# Designing a minibinder against KorC

How can a small helical protein cover a surface that mixes greasy and polar chemistry? The site on KorC, a bacterial transcriptional repressor, presents leucines, alanines and aromatic rings alongside charged side chains and backbone groups. A binder has to shield the nonpolar parts from water without leaving polar groups stranded.

Target sequence: MTNDANIRLECLKPAERWAQPSGEEVREVLRLAGLTGGKAAKVLGLGPKGDRTIRRWVGEDTPIPYAAWALLCDYAGLGLIWKEV

Starting binder, 92 residues: MKELEREDRRDSSRGFAALLRALLNFQLSFEDEMSRERGKKGSSRKSREELIEEFIRRFEKRFERLAKAFSEEDRALARALFDSVVEDIRRM

All structures and binding outcomes here are computed estimates, and none has been measured.

At the start, binder helix 2 places Phe16, Leu20 and Leu24 on the target, while Leu81 of helix 4 meets the target's Tyr66. Each trial alters the binder and is compared with the reference, the best design so far.

## Helix 2 and its surroundings

Problem 1. What does Ala17→Lys do in helix 2?

Solution. The variant is predicted to bind more tightly and becomes the reference. Alanine only grazes the target's Leu71, whereas lysine lies against Leu71, Asp74 and Trp82 and forms a salt bridge with Asp74. Its hydrocarbon stem and charged tip appear to suit this mixed patch. Binder Ala80 also gains contact with the target's Glu16.

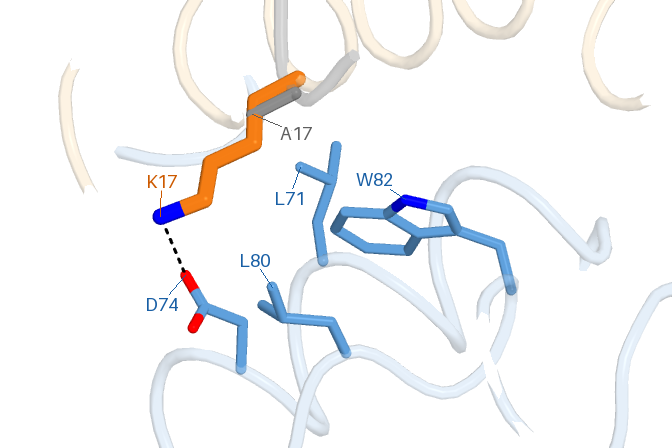
Ala17→Lys beside Leu71, Asp74, Leu80 and Trp82, with the old side chain gray, the new one orange and target residues blue. In every panel, a dashed line is a polar contact in that particular model; the text goes by what most predictions agree on, which may be fewer bonds.

Problem 2. Further along the helix, how does Leu24→Lys fare?

Solution. The predicted effect is strongly negative. Leucine nestles among the target's Leu44, Leu46, Pro65 and Ala68. The lysine variant cannot be placed reliably, so its contacts are unknown, but a charge is probably costly in such a nonpolar pocket.

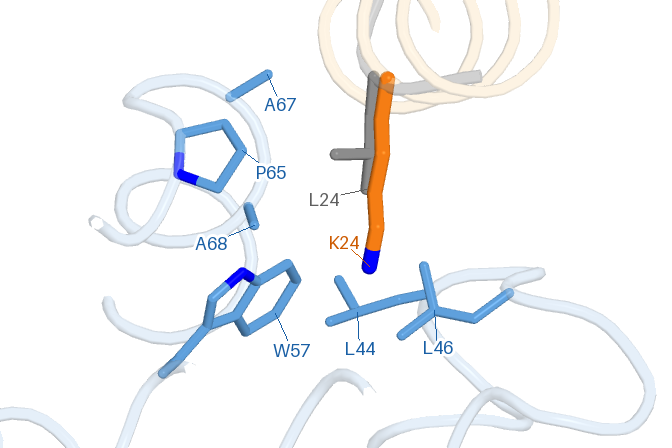
Leu24→Lys, overlaid on the reference's pose, near target Leu44, Leu46, Pro65 and Ala68.

Problem 3. What follows from Ala22→Val, also in helix 2?

Solution. Predicted binding is about the same, and the reference stays. Neither side chain keeps contact with KorC. Binder Ala80 loses its contact with the target's Glu16 at no evident cost.

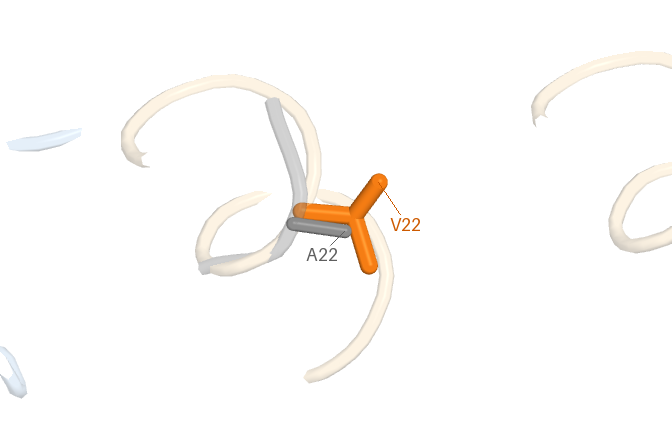
Ala22→Val, with no target residue close enough to draw.

Problem 4. What happens when Lys17→Leu is paired with Ala80→Gln in helix 4?

Solution. The pair is predicted to bind more weakly. Leucine still covers the target's Leu71, Asp74 and Trp82 but cannot form the salt bridge, while glutamine only brushes the target's Glu16, where alanine rested. Losing the charge pair is a plausible cause, though the two changes cannot be separated.

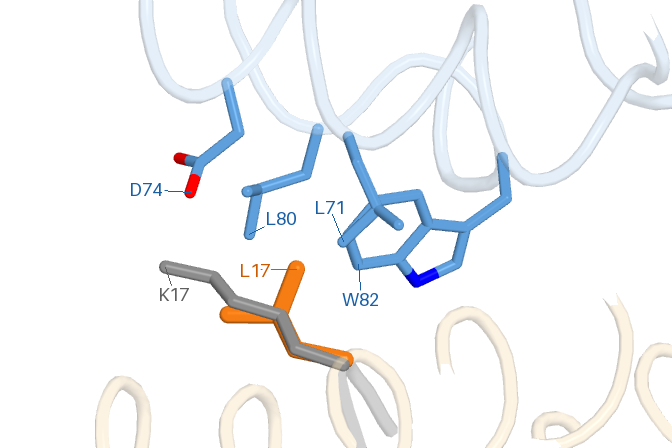
Lys17→Leu beside target Leu71, Asp74, Leu80 and Trp82.

Problem 5. How does the design respond to Leu24→Ser?

Solution. It is predicted to bind far more weakly. Serine retains the target's Ala68 but lets go of Leu44, Leu46 and Pro65. Elsewhere, binder Leu28 picks up the target's Leu46, and Ala80 leaves the target's Glu16. Taken with the lysine result, this suggests that the pocket needs both bulk and nonpolar character.

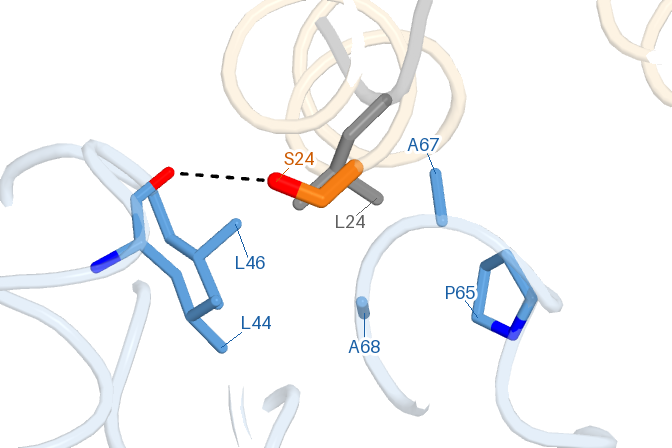
Leu24→Ser among target Leu44, Leu46, Pro65, Ala67 and Ala68.

## Along helices 2 and 4 and a binder loop

Problem 6. What does the binder's own Asp74→Glu do in helix 4?

Solution. The predicted effect is neutral. Aspartate only skims the target's Lys83, and the longer glutamate has no lasting contact. Opposite charges near each other do not necessarily form a useful pair.

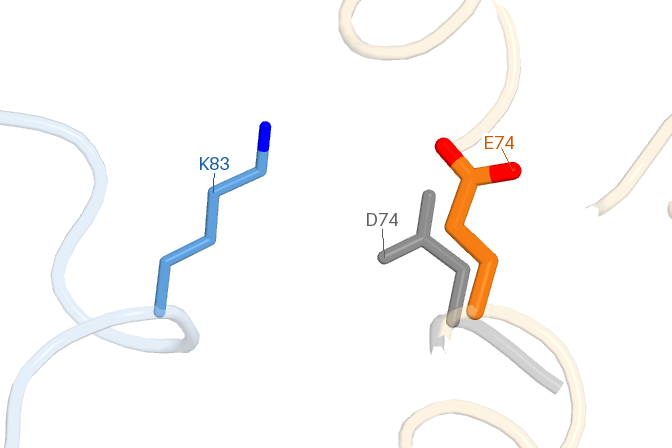
Binder Asp74→Glu near target Lys83.

Problem 7. What comes of combining Phe16→Trp and Leu20→Gln in helix 2?

Solution. A large negative effect is predicted. Tryptophan keeps phenylalanine's contact with the target's Trp82 and adds Lys83. Glutamine keeps leucine's contacts with Ala67 and Leu71 but loses Trp82. Binder Lys17 also leaves Trp82 as Leu81 reaches it, and Ala80 leaves the target's Glu16. A polar amide on a greasy patch, a bulkier ring, or both may disturb the fit around Trp82.

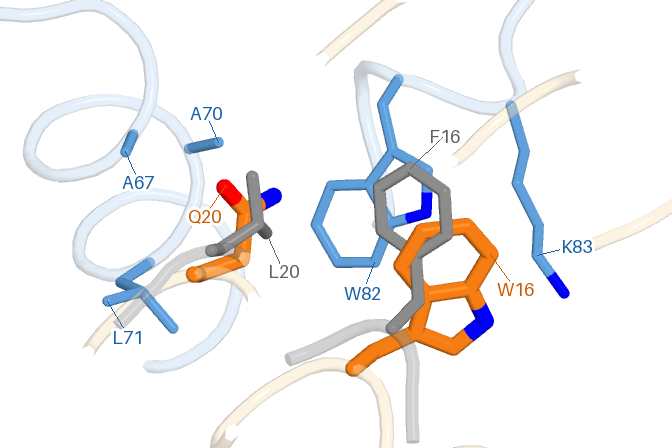
Phe16→Trp and Leu20→Gln with target Ala67, Ala70, Leu71, Trp82 and Lys83.

Problem 8. How does Phe70→Met, in a binder loop, affect the design?

Solution. Predicted binding hardly moves. Neither residue holds a contact with the target. The contact between binder Ala80 and the target's Glu16 again disappears without apparent consequence.

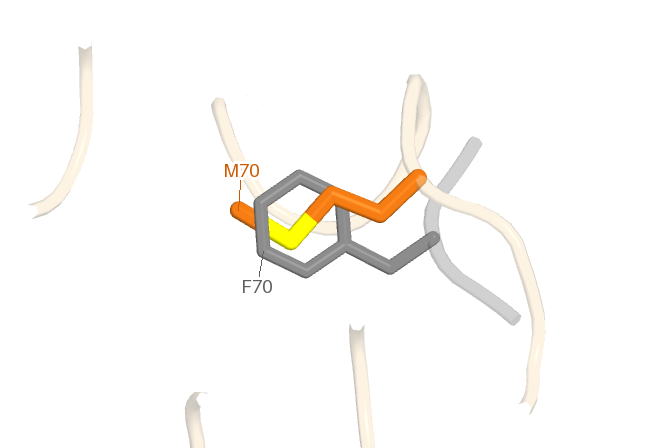
Phe70→Met, with no target residue within drawing range.

Problem 9. What is the effect of Leu20→Met alone?

Solution. The variant is predicted to bind about as well as the reference, which keeps its leucine. Methionine preserves the contacts with the target's Ala67, Leu71 and Trp82 and adds Ala70. This patch seems to accept either nonpolar chain, and an extra contact need not bring a gain.

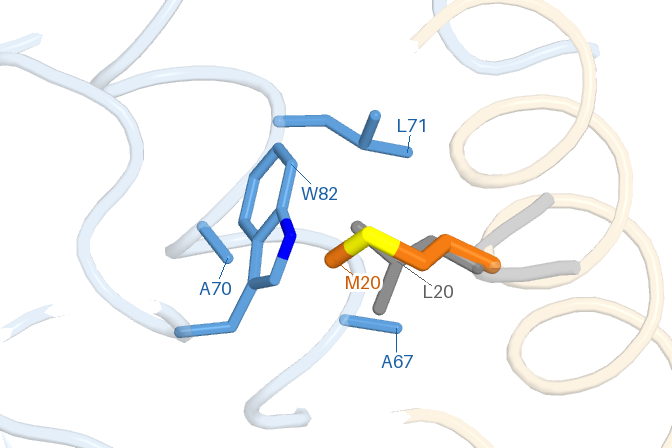
Leu20→Met beside target Ala67, Ala70, Leu71 and Trp82.

Problem 10. What about Asn25→Val in helix 2?

Solution. No clear difference is predicted. Both residues only graze the target's Leu44 and Gly45, probably too lightly for their polarity to matter. Binder Ala80 once more parts from the target's Glu16.

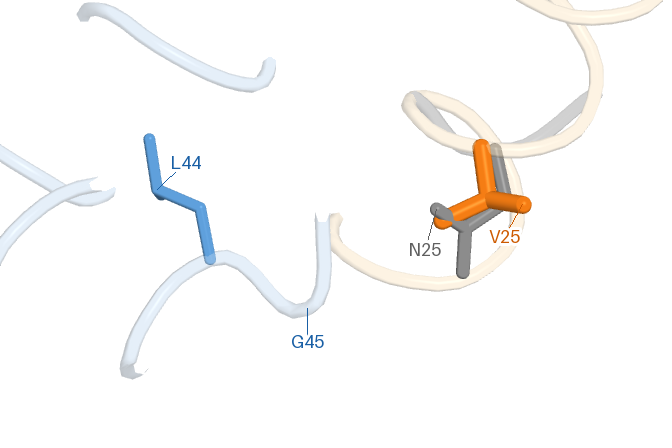
Asn25→Val near target Leu44 and Gly45.

## The face of helix 4

Problem 11. What results from swapping isomers with Leu81→Ile?

Solution. The predicted effect is positive, and this design becomes the reference, carrying Lys17 and Ile81. Both side chains lie against the target's Tyr66, so the contacts do not explain the gain. Isoleucine branches closer to the backbone and may fit the ring better.

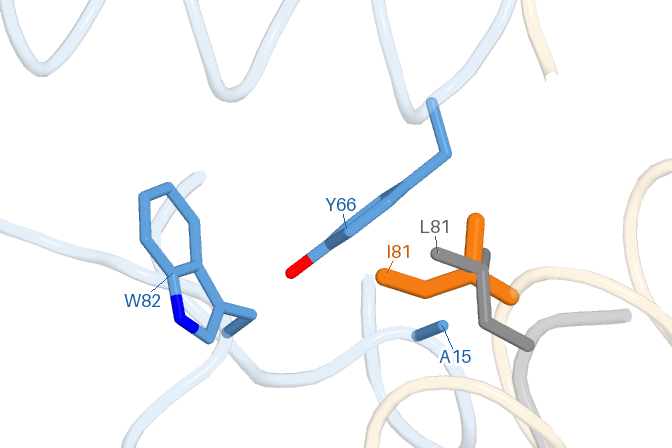
Leu81→Ile with target Ala15, Tyr66 and Trp82.

Problem 12. One helical turn along, what does Ser84→Ala do?

Solution. The variant is predicted to bind more weakly. Serine lightly touches the target's Tyr66, and alanine lightly touches Ala15 instead. Such faint contacts leave the cause unclear, and no hydrogen bond to the target is seen for the serine's hydroxyl.

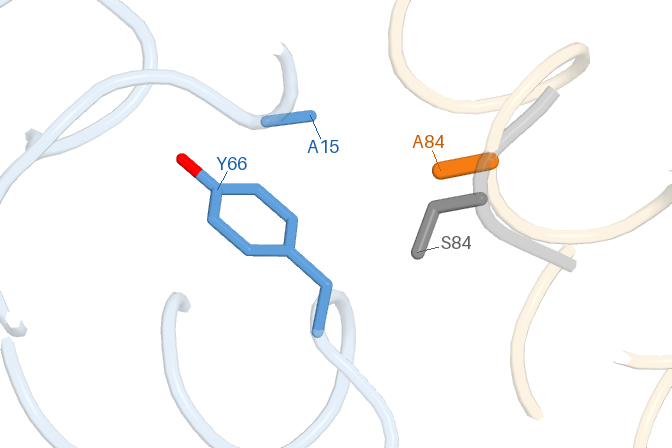
Ser84→Ala near target Ala15 and Tyr66.

Problem 13. How do Met1→His, at the chain's start, and Leu77→His, in helix 4, fare together?

Solution. Together they are predicted to bind more tightly, and both join the reference. Position 1 has no lasting target contact in either form. Leu77 rests on the target's Trp82, while His77 lies against Trp82 and Lys83 and hydrogen-bonds to the Trp82 backbone. Binder Ile81 also gains the target's Ala15. A ring that can both pack and hydrogen-bond is the likelier contributor, but neither change is tested alone.

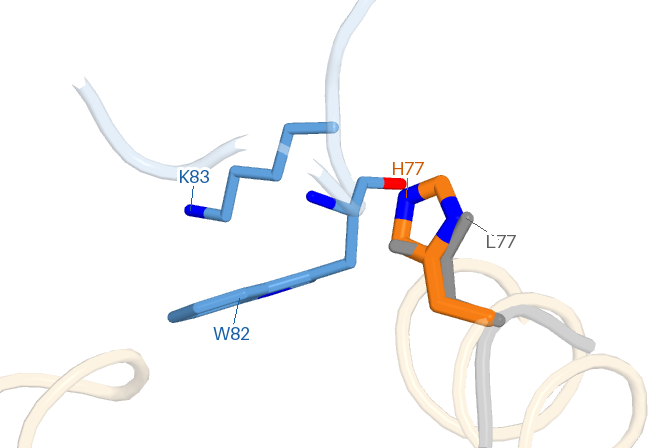
Leu77→His beside target Trp82 and Lys83.

## Across helices 2, 3 and 4

Problem 14. What happens with Glu54→Ala in helix 3?

Solution. The prediction is essentially unchanged, so glutamate stays. Neither residue engages KorC, which probably explains why removing this charge matters so little.

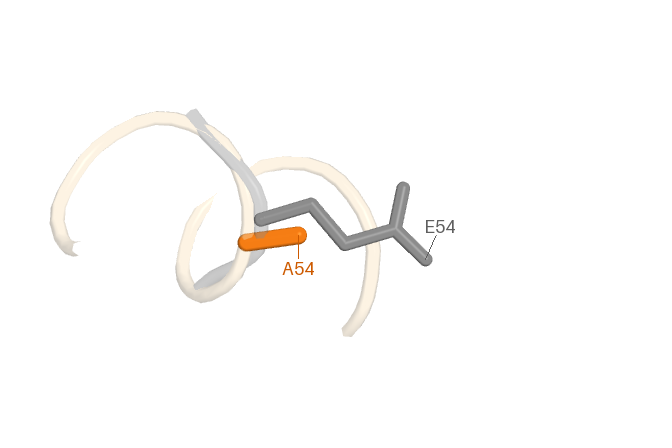
Glu54→Ala, with no target residue near enough to show.

Problem 15. What does reversing a charge with Arg21→Asp do in helix 2?

Solution. Weaker binding is predicted. Arginine lies along the target's Leu71 and hydrogen-bonds to Tyr75 and the backbone of Val43. Aspartate makes neither bond and only brushes Leu44, Gly45 and Leu71. It is much shorter and cannot donate a hydrogen bond to a backbone carbonyl, so both reach and chemistry probably matter.

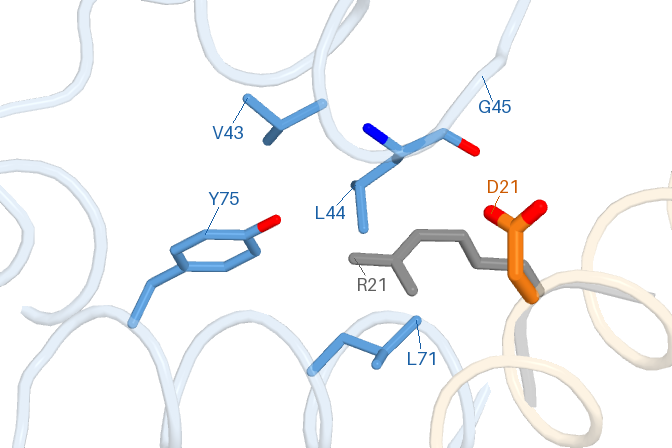
Arg21→Asp with target Val43, Leu44, Gly45, Leu71 and Tyr75.

Problem 16. What is the joint effect of Gly39→Arg in helix 2 and Ala80→Val in helix 4?

Solution. The predicted effect is negative. Position 39 holds no target contact before or after. Valine presses on the target's Ala15 and Glu16, which alanine only skims in this reference, while neighboring Ile81 loses Ala15. Valine may crowd its neighbor, although an indirect effect of Arg39 cannot be excluded.

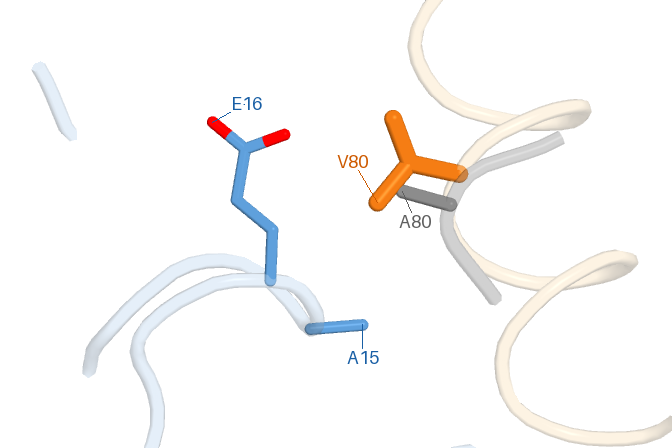
Ala80→Val beside target Ala15 and Glu16.

Problem 17. How does Ile81→Ser turn out in helix 4?

Solution. This variant is predicted to bind much more weakly. Isoleucine sits against the target's Ala15 and Tyr66, which serine scarcely reaches. Binder Ala80 gains the target's Glu16, but Leu28 loses the target's Trp57. Alongside the leucine comparison, this suggests that position 81 needs nonpolar bulk of a particular shape.

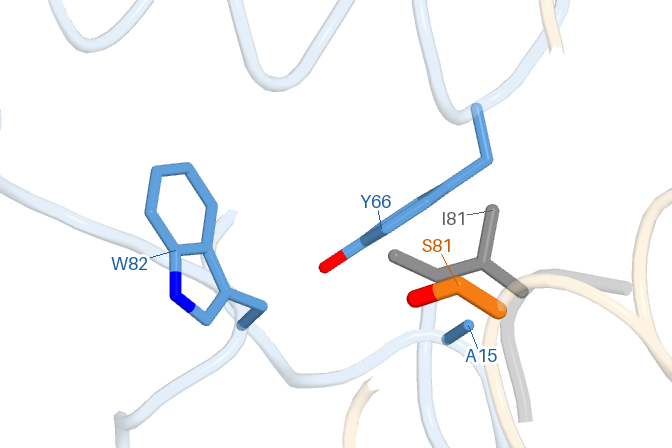
Ile81→Ser with target Ala15, Tyr66 and Trp82.

Problem 18. What does Leu28→Gln do in helix 2?

Solution. The design is predicted to bind more weakly, so leucine stays. Leucine rests on the target's Trp57, whereas glutamine makes only glancing contact with Leu46, Thr53 and Trp57. An amide is probably a poorer cover for the aromatic ring than a hydrocarbon chain.

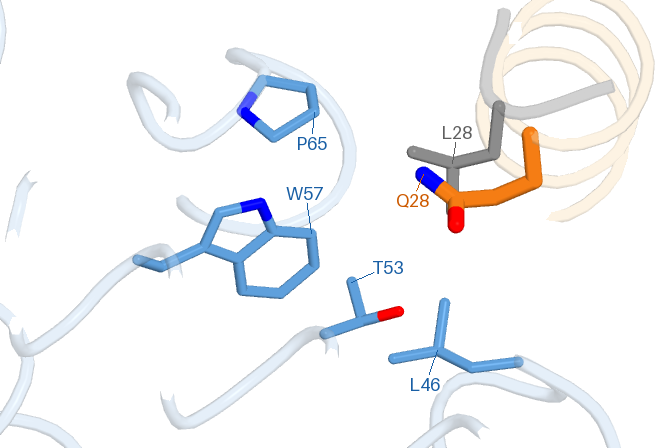
Leu28→Gln near target Leu46, Thr53, Trp57 and Pro65.

## The assembled interface

The best design is the reference from trial 13, carrying Met1→His, Ala17→Lys, Leu77→His and Leu81→Ile. It is predicted to bind far more tightly than the starting binder, and its interface is modelled with confidence.

Final sequence: HKELEREDRRDSSRGFKALLRALLNFQLSFEDEMSRERGKKGSSRKSREELIEEFIRRFEKRFERLAKAFSEEDRAHARAIFDSVVEDIRRM

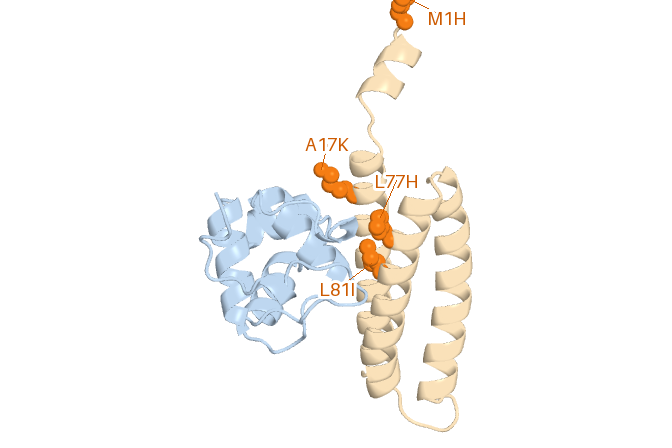
The final complex, with the target pale blue, the binder pale orange and side chains that differ from the start as orange spheres.

## What KorC wants from a binder

The predictions favor a nonpolar stripe along helix 2. It has leucine at 24 in the target's Leu44, Leu46, Pro65 and Ala68 pocket, leucine or methionine at 20 over Ala67, Leu71 and Trp82, and leucine at 28 on Trp57. Binder Phe16 on Trp82 and Gln27 on Pro65 extend the interface, though neither is varied alone.

Beside this stripe, they favor long, positively charged side chains that both pack and make polar contacts: Lys17 for the target's Asp74, and Arg21 for its Tyr75 and Val43 backbone. On helix 4, they favor isoleucine at 81 against Ala15 and Tyr66, serine over alanine at 84, and probably histidine at 77 against Trp82.

The predictions argue most strongly against lysine or serine at 24, serine at 81, and Trp16 combined with Gln20. They also disfavor aspartate at 21 and glutamine at 28. Larger residues at 80 deserve caution, although that evidence comes only from paired changes.